# Antibody Fv variants against an Actinomycetota carrier domain-containing protein

A lone histidine stood among the many aspartates and glutamates of the site on this target, a carrier domain-containing protein from Actinomycetota. The binder was an antibody Fv. Every structure and binding outcome described here was predicted by computation, and none was measured.

Target sequence: MTSEAATPTALSIDEDTVLAQIAATLRELPDAGLEDAEISRETLFHDDLELESIDLVTLAGLLREQYGERVNLALFIADLELDEIIALTVGQLADYVTASLRATEES

Starting Fv: VH: EVQLVQSGAEVKKPGSSVKVSCKASGGTFRKYVISWVRQAPGQGLEWMGGIRLARGRTNYAQKFQGRVTITADESTSTAYMELSSLRSEDTAVYYCARRRKGPGKPPSWGQGTLVTVSS VL: NFMLTQPHSVSESPGKTVTISCTRSSGSISPRSLYWYQQRPGSAPTTVIYRANNRPSGVPDRFSGSIDSSSNSASLTISGLKTEDEADYYCQSSDSFLSLEVFGGGTKLTVL

Predicted structure:
């Protein structure tokens, strides 16, 4: 039996940090017009940010680059109905990313 | 404060066209959405169409489809609305309104441009 | 296509409260695309409420907005009425699927 000695560096994933990272990524999307956008958990991708399909493809690539294969935007969207996609918030994406990172970290 | 400055009043004959400009100062032009709204004398506000400046995507109200063209010039920070085949019922004050993409900022309005269509 | 219906006029005394309704005819009313504008005679409109219940800087806190999903309507409420509040008020919303913007017919507020 090995006692897990407390390492002071074991940290949980921070939801506010993930939200801030996603917001920064959204502001960097080429030709989306979002460089100064105010982004919060309640921000809608469709109605507030007015993203087009190319923006979603670019975002998916950037998230995979930043978080690795454990974050898959296409899979996250795959089970959503159209009305759920239209109502999707930045907070919901942040929650998905956070949950995905925590699940991988725990396994 | 960012201000929207529109071109001056115009008097036009039926069958002609008018092009109204809307100049914005300051900020990154591409982050904005410009709407064009008119108001006939004694009437309410009527949306004509708009342009999403990031990629120049336009949408028009069905009533004006085929007669209205909305464009923008990033180098001068100016949006334009052109209405063709003018009739007397097109006599109105024409407004531009600007909002940024993303939440947190209210729309702002230009001062209006009176267009009078008479023979 | 949808319509936004407002009462043609409302009136109330100074110091009192009025509520101006804005009812959407089809499709669900969305707080994200719901705006209220004030227009005094001879002037351009100004924004008094954006995104259903947010006030721009400089708009008094006696102006407030709300949504009632069960009646598919929005409301502009002005408490502590002042004579300077006498104006036309318009609601505006959009259709997320068609990218259309729609204005209500406007409400003339008289402060007696």

Binder residues carry the prefix H: for the heavy chain or L: for the light chain, and residues without a prefix belong to the target. Numbering is sequential along each chain and follows no antibody scheme. Each mutant was made from, and compared with, the working design, meaning the best design up to that point.

## L:Ser30Arg

Introducing L:Ser30Arg gave tighter predicted binding. The serine, in CDR-L1, had only grazed Asp47, a helical residue of the target. Arginine lay against Asp47, formed a salt bridge with it and hydrogen bonded to the neighbouring His46. The backbone of L:Phe97 also gained a hydrogen bond to His46. A long, positive side chain probably suited a carboxylate that serine could hardly reach. The change was carried forward.

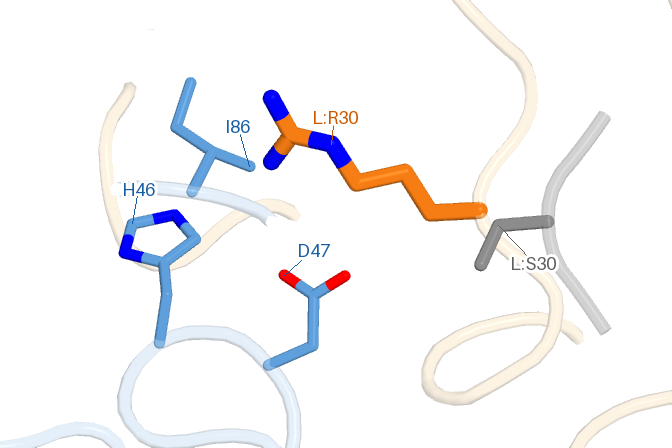
L:Ser30Arg with His46, Asp47 and Ile86, showing the old side chain in gray, the new one in orange and the target's residues in blue. Here and below, any dashes link polar atoms that lie close in one sampled model; a bond that most other predictions lack is treated as absent in the text.

## H:Lys31His

The H:Lys31His mutant came out about level in predicted affinity. Lysine at this CDR-H1 position had formed a salt bridge with Asp36. Histidine instead rested against Gly33 and Glu35 and hydrogen bonded to Glu35 and Asp36, while H:Arg30 picked up a salt bridge with Glu35. These new contacts may have offset the lost charge pair. The working design kept its lysine.

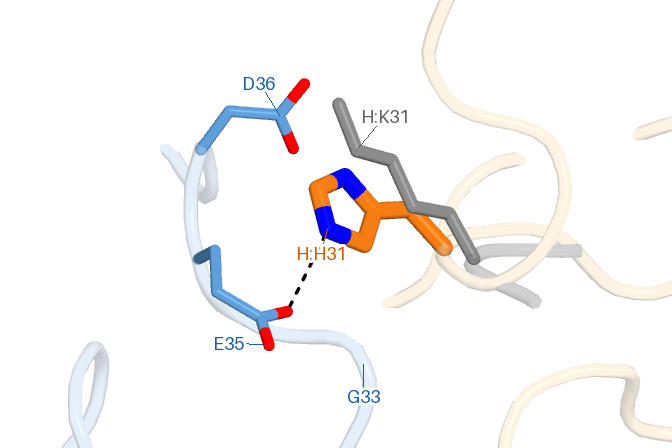
H:Lys31His with target residues Gly33, Glu35 and Asp36.

## H:Arg100Glu

After H:Arg100Glu, modelled binding remained comparable. This CDR-H3 arginine had made only slight contact with Asp36, and glutamate made no lasting contact with the target. Elsewhere, L:Ser96 lost a hydrogen bond to the His46 backbone. Reversing a charge beside an acidic surface is often costly, but the arginine seems to have contributed little in this design. The change was not adopted.

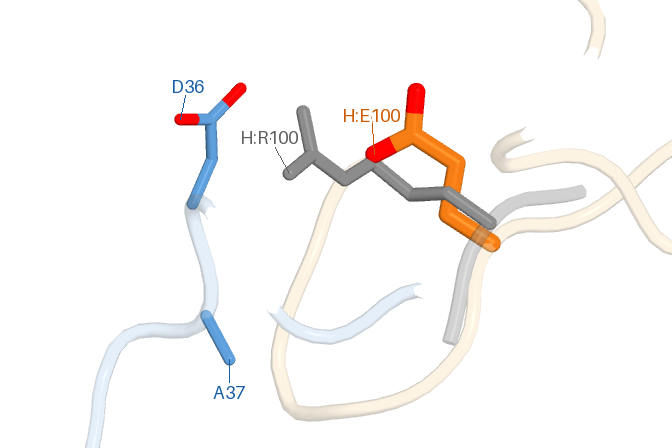
H:Arg100Glu with target residues Asp36 and Ala37.

## L:Arg32Tyr

The L:Arg32Tyr mutant was predicted to perform far worse than the working design. From CDR-L1, the arginine had hydrogen bonded to the Glu42 backbone, lain against Leu44 and Asp48, and formed a salt bridge with Asp48. The tyrosine mutant could not be placed reliably on the target, so its contacts were unknown. A rigid, neutral ring was presumably a poor substitute for arginine's combination of charge and flexible reach. The arginine stayed.

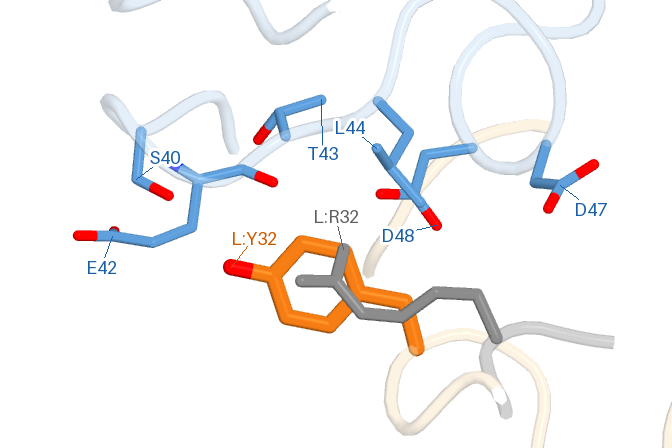
L:Arg32Tyr with target residues Ser40, Glu42, Thr43, Leu44, Asp47 and Asp48.

## H:Lys101Tyr

Swapped into the working design, H:Lys101Tyr severely impaired predicted binding. The CDR-H3 lysine had donated a hydrogen bond to the Ala32 backbone and rested against Glu50. With tyrosine, no trustworthy arrangement of the complex emerged. One plausible reading is that a slender, positive side chain fitted between these target loop residues where a bulky ring could not. The change was dropped.

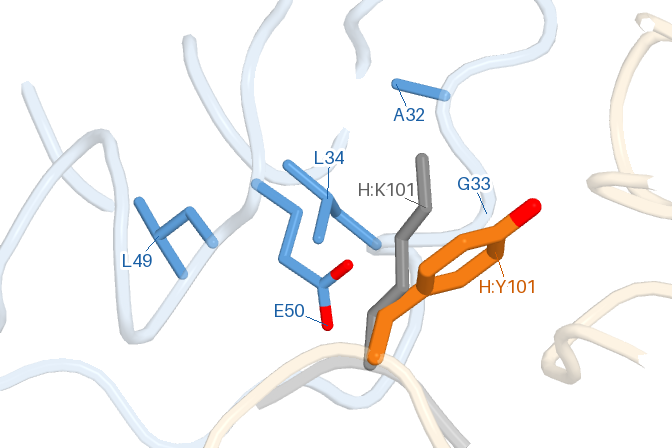
H:Lys101Tyr with target residues Ala32, Gly33, Leu34, Leu49 and Glu50.

## L:Ile29Phe

With L:Ile29Phe introduced, the predictions showed tighter binding. Neither isoleucine nor phenylalanine at this CDR-L1 position kept in contact with the target, and the differences appeared elsewhere. H:Ala54 settled against Ala32, H:Arg55 settled against Glu52, and H:Arg100 gained a hydrogen bond to the Asp36 backbone. Meanwhile L:Ser96 and L:Phe97 lost hydrogen bonds with His46, and L:Ser96 came away from Glu50.

The larger side chain may have reshaped its loop and shifted the fit toward the heavy chain, although the contacts did not establish a cause. The change joined L:Ser30Arg in the working design.

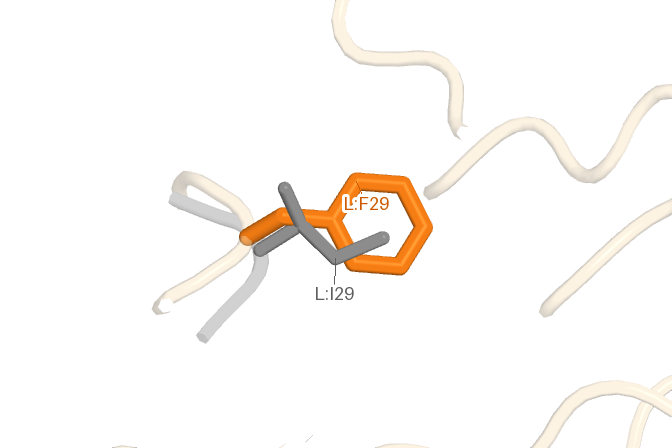
L:Ile29Phe, with no target residue near enough to be drawn.

## H:Arg100His

The H:Arg100His mutant showed a loss of predicted affinity. In the working design, this arginine now formed a salt bridge with Asp36 and a hydrogen bond to its backbone. Histidine, which is shorter and mostly neutral, held no stable contact with the target.

Glutamate had been tolerated here, but in a design where the arginine was scarcely engaged. The cost of replacing it therefore seemed to depend on what it was doing in the design at hand. Arginine was retained.

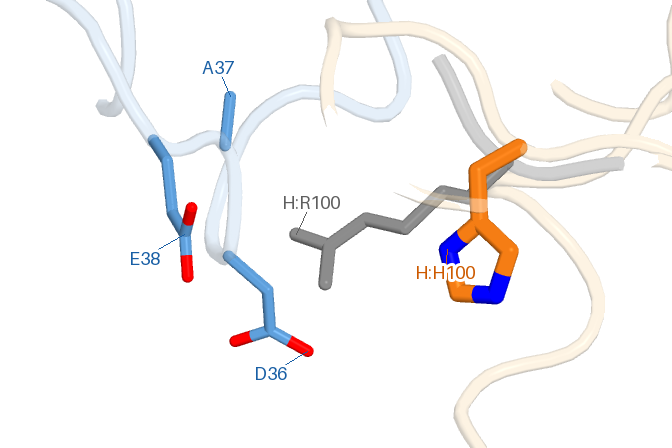
H:Arg100His with target residues Asp36, Ala37 and Glu38.

## H:Arg52Asn

After H:Arg52Asn, computed binding deteriorated sharply. The CDR-H2 arginine had formed a salt bridge with Glu50, whereas asparagine found no consistent partner on the target. H:Ala54 also lost its contact with Ala32, H:Arg55 its hydrogen bond to the Pro30 backbone, and the L:Ser96 backbone its hydrogen bond to His46. A different hydrogen bond from L:Ser96 to His46 and contact between L:Phe97 and Ile86 did not compensate. Asparagine probably lacked the length and charge to hold Glu50, and the change was discarded.

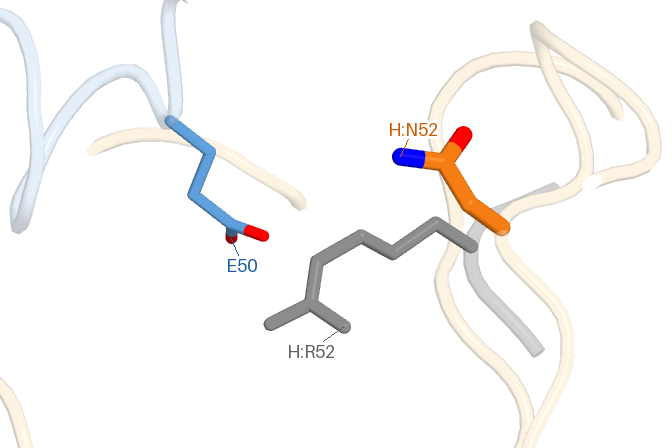
H:Arg52Asn with target residue Glu50.

## H:Arg57Ile

Against the target, the H:Arg57Ile mutant did worse than the working design in the predictions. This CDR-H2 arginine had lain along Glu52 and formed a salt bridge with it. Isoleucine only brushed that glutamate, and H:Ala54 lost its contact with Ala32. The likely problem was that a short hydrocarbon side chain could not pair with a carboxylate. The working design was unchanged.

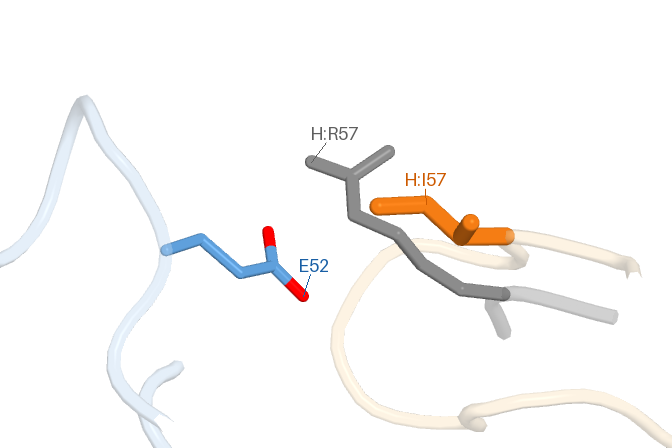
H:Arg57Ile with target residue Glu52.

## H:Gly102Ala

Placed in the working design, H:Gly102Ala boosted predicted binding. The CDR-H3 glycine had made a backbone-to-backbone hydrogen bond with Asp48. Alanine kept it and added a similar bond with Glu38, although H:Arg100 lost its hydrogen bond to the Asp36 backbone.

Because these bonds ran through the main chain, the methyl group probably acted indirectly. Alanine allows fewer backbone conformations than glycine and may have steadied the loop in a useful shape. The change was carried forward.

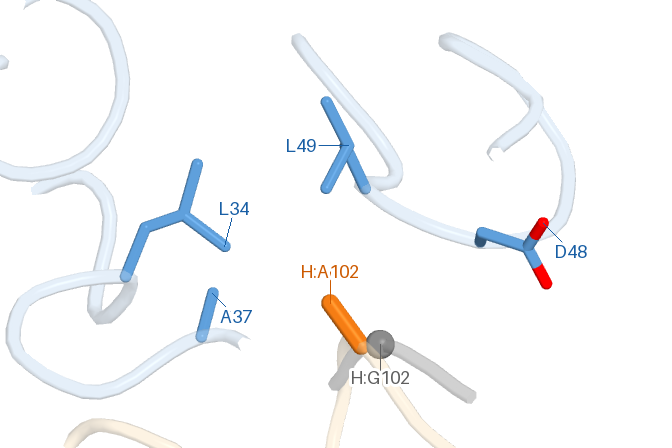
H:Gly102Ala with target residues Leu34, Ala37, Asp48 and Leu49.

## H:Ala102Thr

Introducing H:Ala102Thr led to looser modelled binding. Threonine pressed against Leu49 but lacked alanine's main-chain hydrogen bonds with Glu38 and Asp48. In CDR-H2, H:Arg55 and H:Arg57 no longer lay against Glu52, and H:Arg57 lost its salt bridge there. Since both glycine and alanine had allowed backbone pairing, the larger, branched threonine may have held the loop too far out. Alanine stayed.

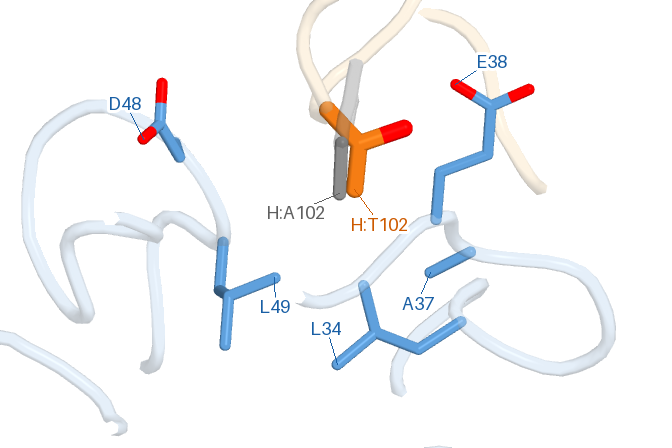
H:Ala102Thr with target residues Leu34, Ala37, Glu38, Asp48 and Leu49.

## L:Arg30Ile

The L:Arg30Ile mutant showed a large loss of predicted affinity. Isoleucine still lay against Asp47, as arginine had, but could not form the salt bridge. In CDR-H3, H:Ala102 lost its backbone bond with Glu38, and H:Pro103 moved from Glu38 to Asp48. Arginine had now outperformed both serine and isoleucine here, which suggested that pairing with the charge of Asp47 mattered more than merely touching it. Arginine was kept.

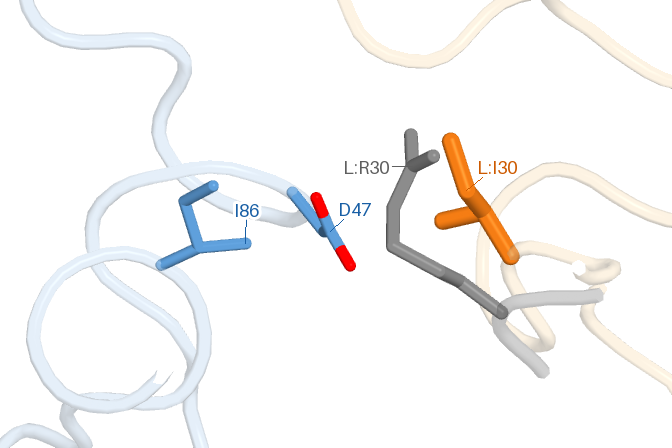
L:Arg30Ile with target residues Asp47 and Ile86.

## H:Arg57Leu

Following H:Arg57Leu, predicted binding deteriorated greatly. Leucine preserved arginine's close contact with Glu52, without the salt bridge. Also lost were the packing of H:Arg55 against Glu52, the backbone bond between H:Ala102 and Glu38, and the contact of L:Leu98 with His46. As with isoleucine at this position, the missing positive charge was the probable cause. The leucine and isoleucine mutants came from different working designs, so their losses could not be compared directly. The change was not adopted.

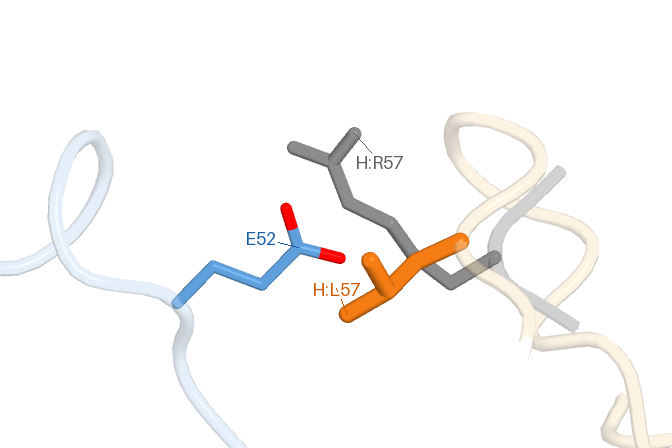
H:Arg57Leu with target residue Glu52.

## H:Val33Lys

The H:Val33Lys mutant was computed to perform worse than the working design. Valine, in CDR-H1, had lightly touched Glu50. Lysine formed no lasting target contact, the salt bridge between H:Arg52 and Glu50 disappeared, and L:Leu98 came away from His46 and Glu50. Since H:Arg52 and H:Arg99 already paired with that glutamate, another long cation may have crowded or repelled its neighbours. Valine was retained.

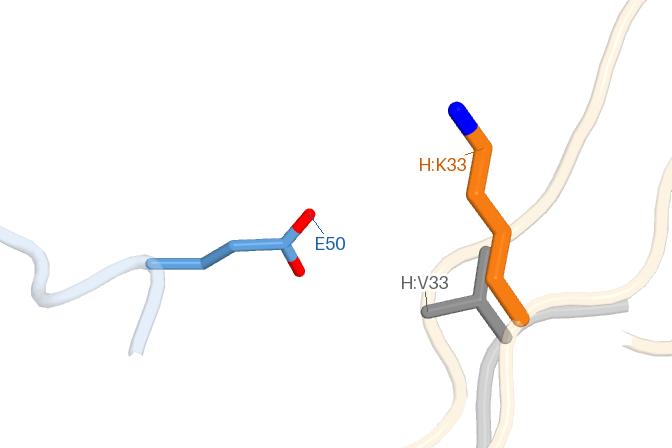
H:Val33Lys with target residue Glu50.

## H:Arg55Gln

Swapped into the working design, H:Arg55Gln strongly impaired modelled binding. This CDR-H2 arginine had hydrogen bonded to the Pro30 backbone, lain against Asp31 and Glu52, and formed salt bridges with Glu52 and Asp55. Glutamine merely skimmed Asp31, Ala32 and Asp55.

H:Arg52 gained a salt bridge with Glu52, and L:Phe97 met Leu82 and Ile86, but H:Ala102 lost its bond with Glu38 and L:Leu98 left His46 and Glu50. A neutral amide apparently could not replace a guanidinium group spanning neighbouring carboxylates. The arginine stayed.

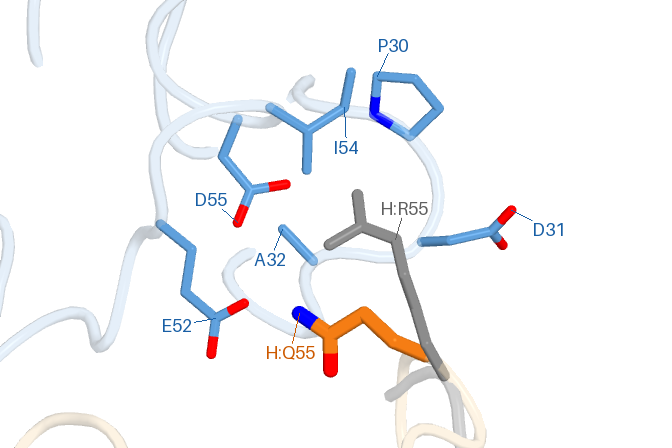
H:Arg55Gln with target residues Pro30, Asp31, Ala32, Glu52, Ile54 and Asp55.

## Final design: L:Ile29Phe, L:Ser30Arg and H:Gly102Ala

The best design overall combined L:Ile29Phe, L:Ser30Arg and H:Gly102Ala. It was predicted to bind far better than the starting Fv, and its interface was modelled with moderate confidence.

Final Fv: VH: EVQLVQSGAEVKKPGSSVKVSCKASGGTFRKYVISWVRQAPGQGLEWMGGIRLARGRTNYAQKFQGRVTITADESTSTAYMELSSLRSEDTAVYYCARRRKAPGKPPSWGQGTLVTVSS VL: NFMLTQPHSVSESPGKTVTISCTRSSGSFRPRSLYWYQQRPGSAPTTVIYRANNRPSGVPDRFSGSIDSSSNSASLTISGLKTEDEADYYCQSSDSFLSLEVFGGGTKLTVL

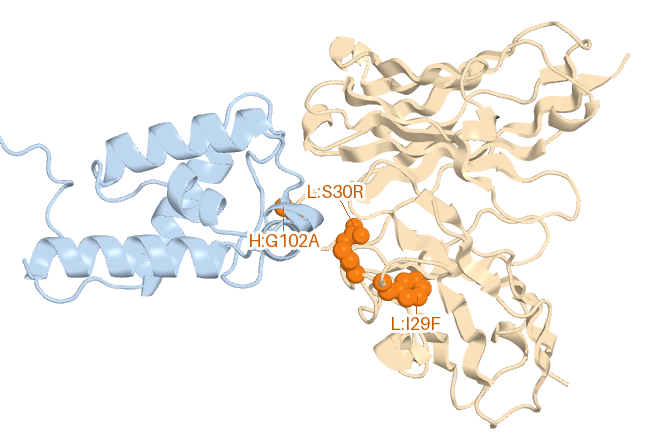
The whole final complex, with the target in pale blue, the binder in pale orange and the side chains that differ from the start as orange spheres.

## What this target wanted from a binder

The predictions favored long, positive side chains placed to meet particular acidic residues. Arginines carried much of the interface: L:Arg30 at Asp47, L:Arg32 at Asp48, H:Arg52 at Glu50, H:Arg55 at Glu52 and Asp55, and H:Arg57 at Glu52. H:Lys101 was favored between Ala32 and Glu50, as was H:Arg100 once it engaged Asp36, whereas H:Lys31 could give way to histidine. H:Arg30 and H:Arg99 also formed salt bridges but were never varied.

Shape appeared to count as well. The predictions preferred alanine at H:102, where the backbone paired with the target, and phenylalanine over isoleucine at L:29, outside direct contact. They disfavored neutral replacements for the central arginines and H:Lys101, whether aromatic, aliphatic or amide, along with the bulkier threonine at H:102. Even against this acidic surface, they also disfavored an added lysine at H:33, where the nearby glutamate already had partners.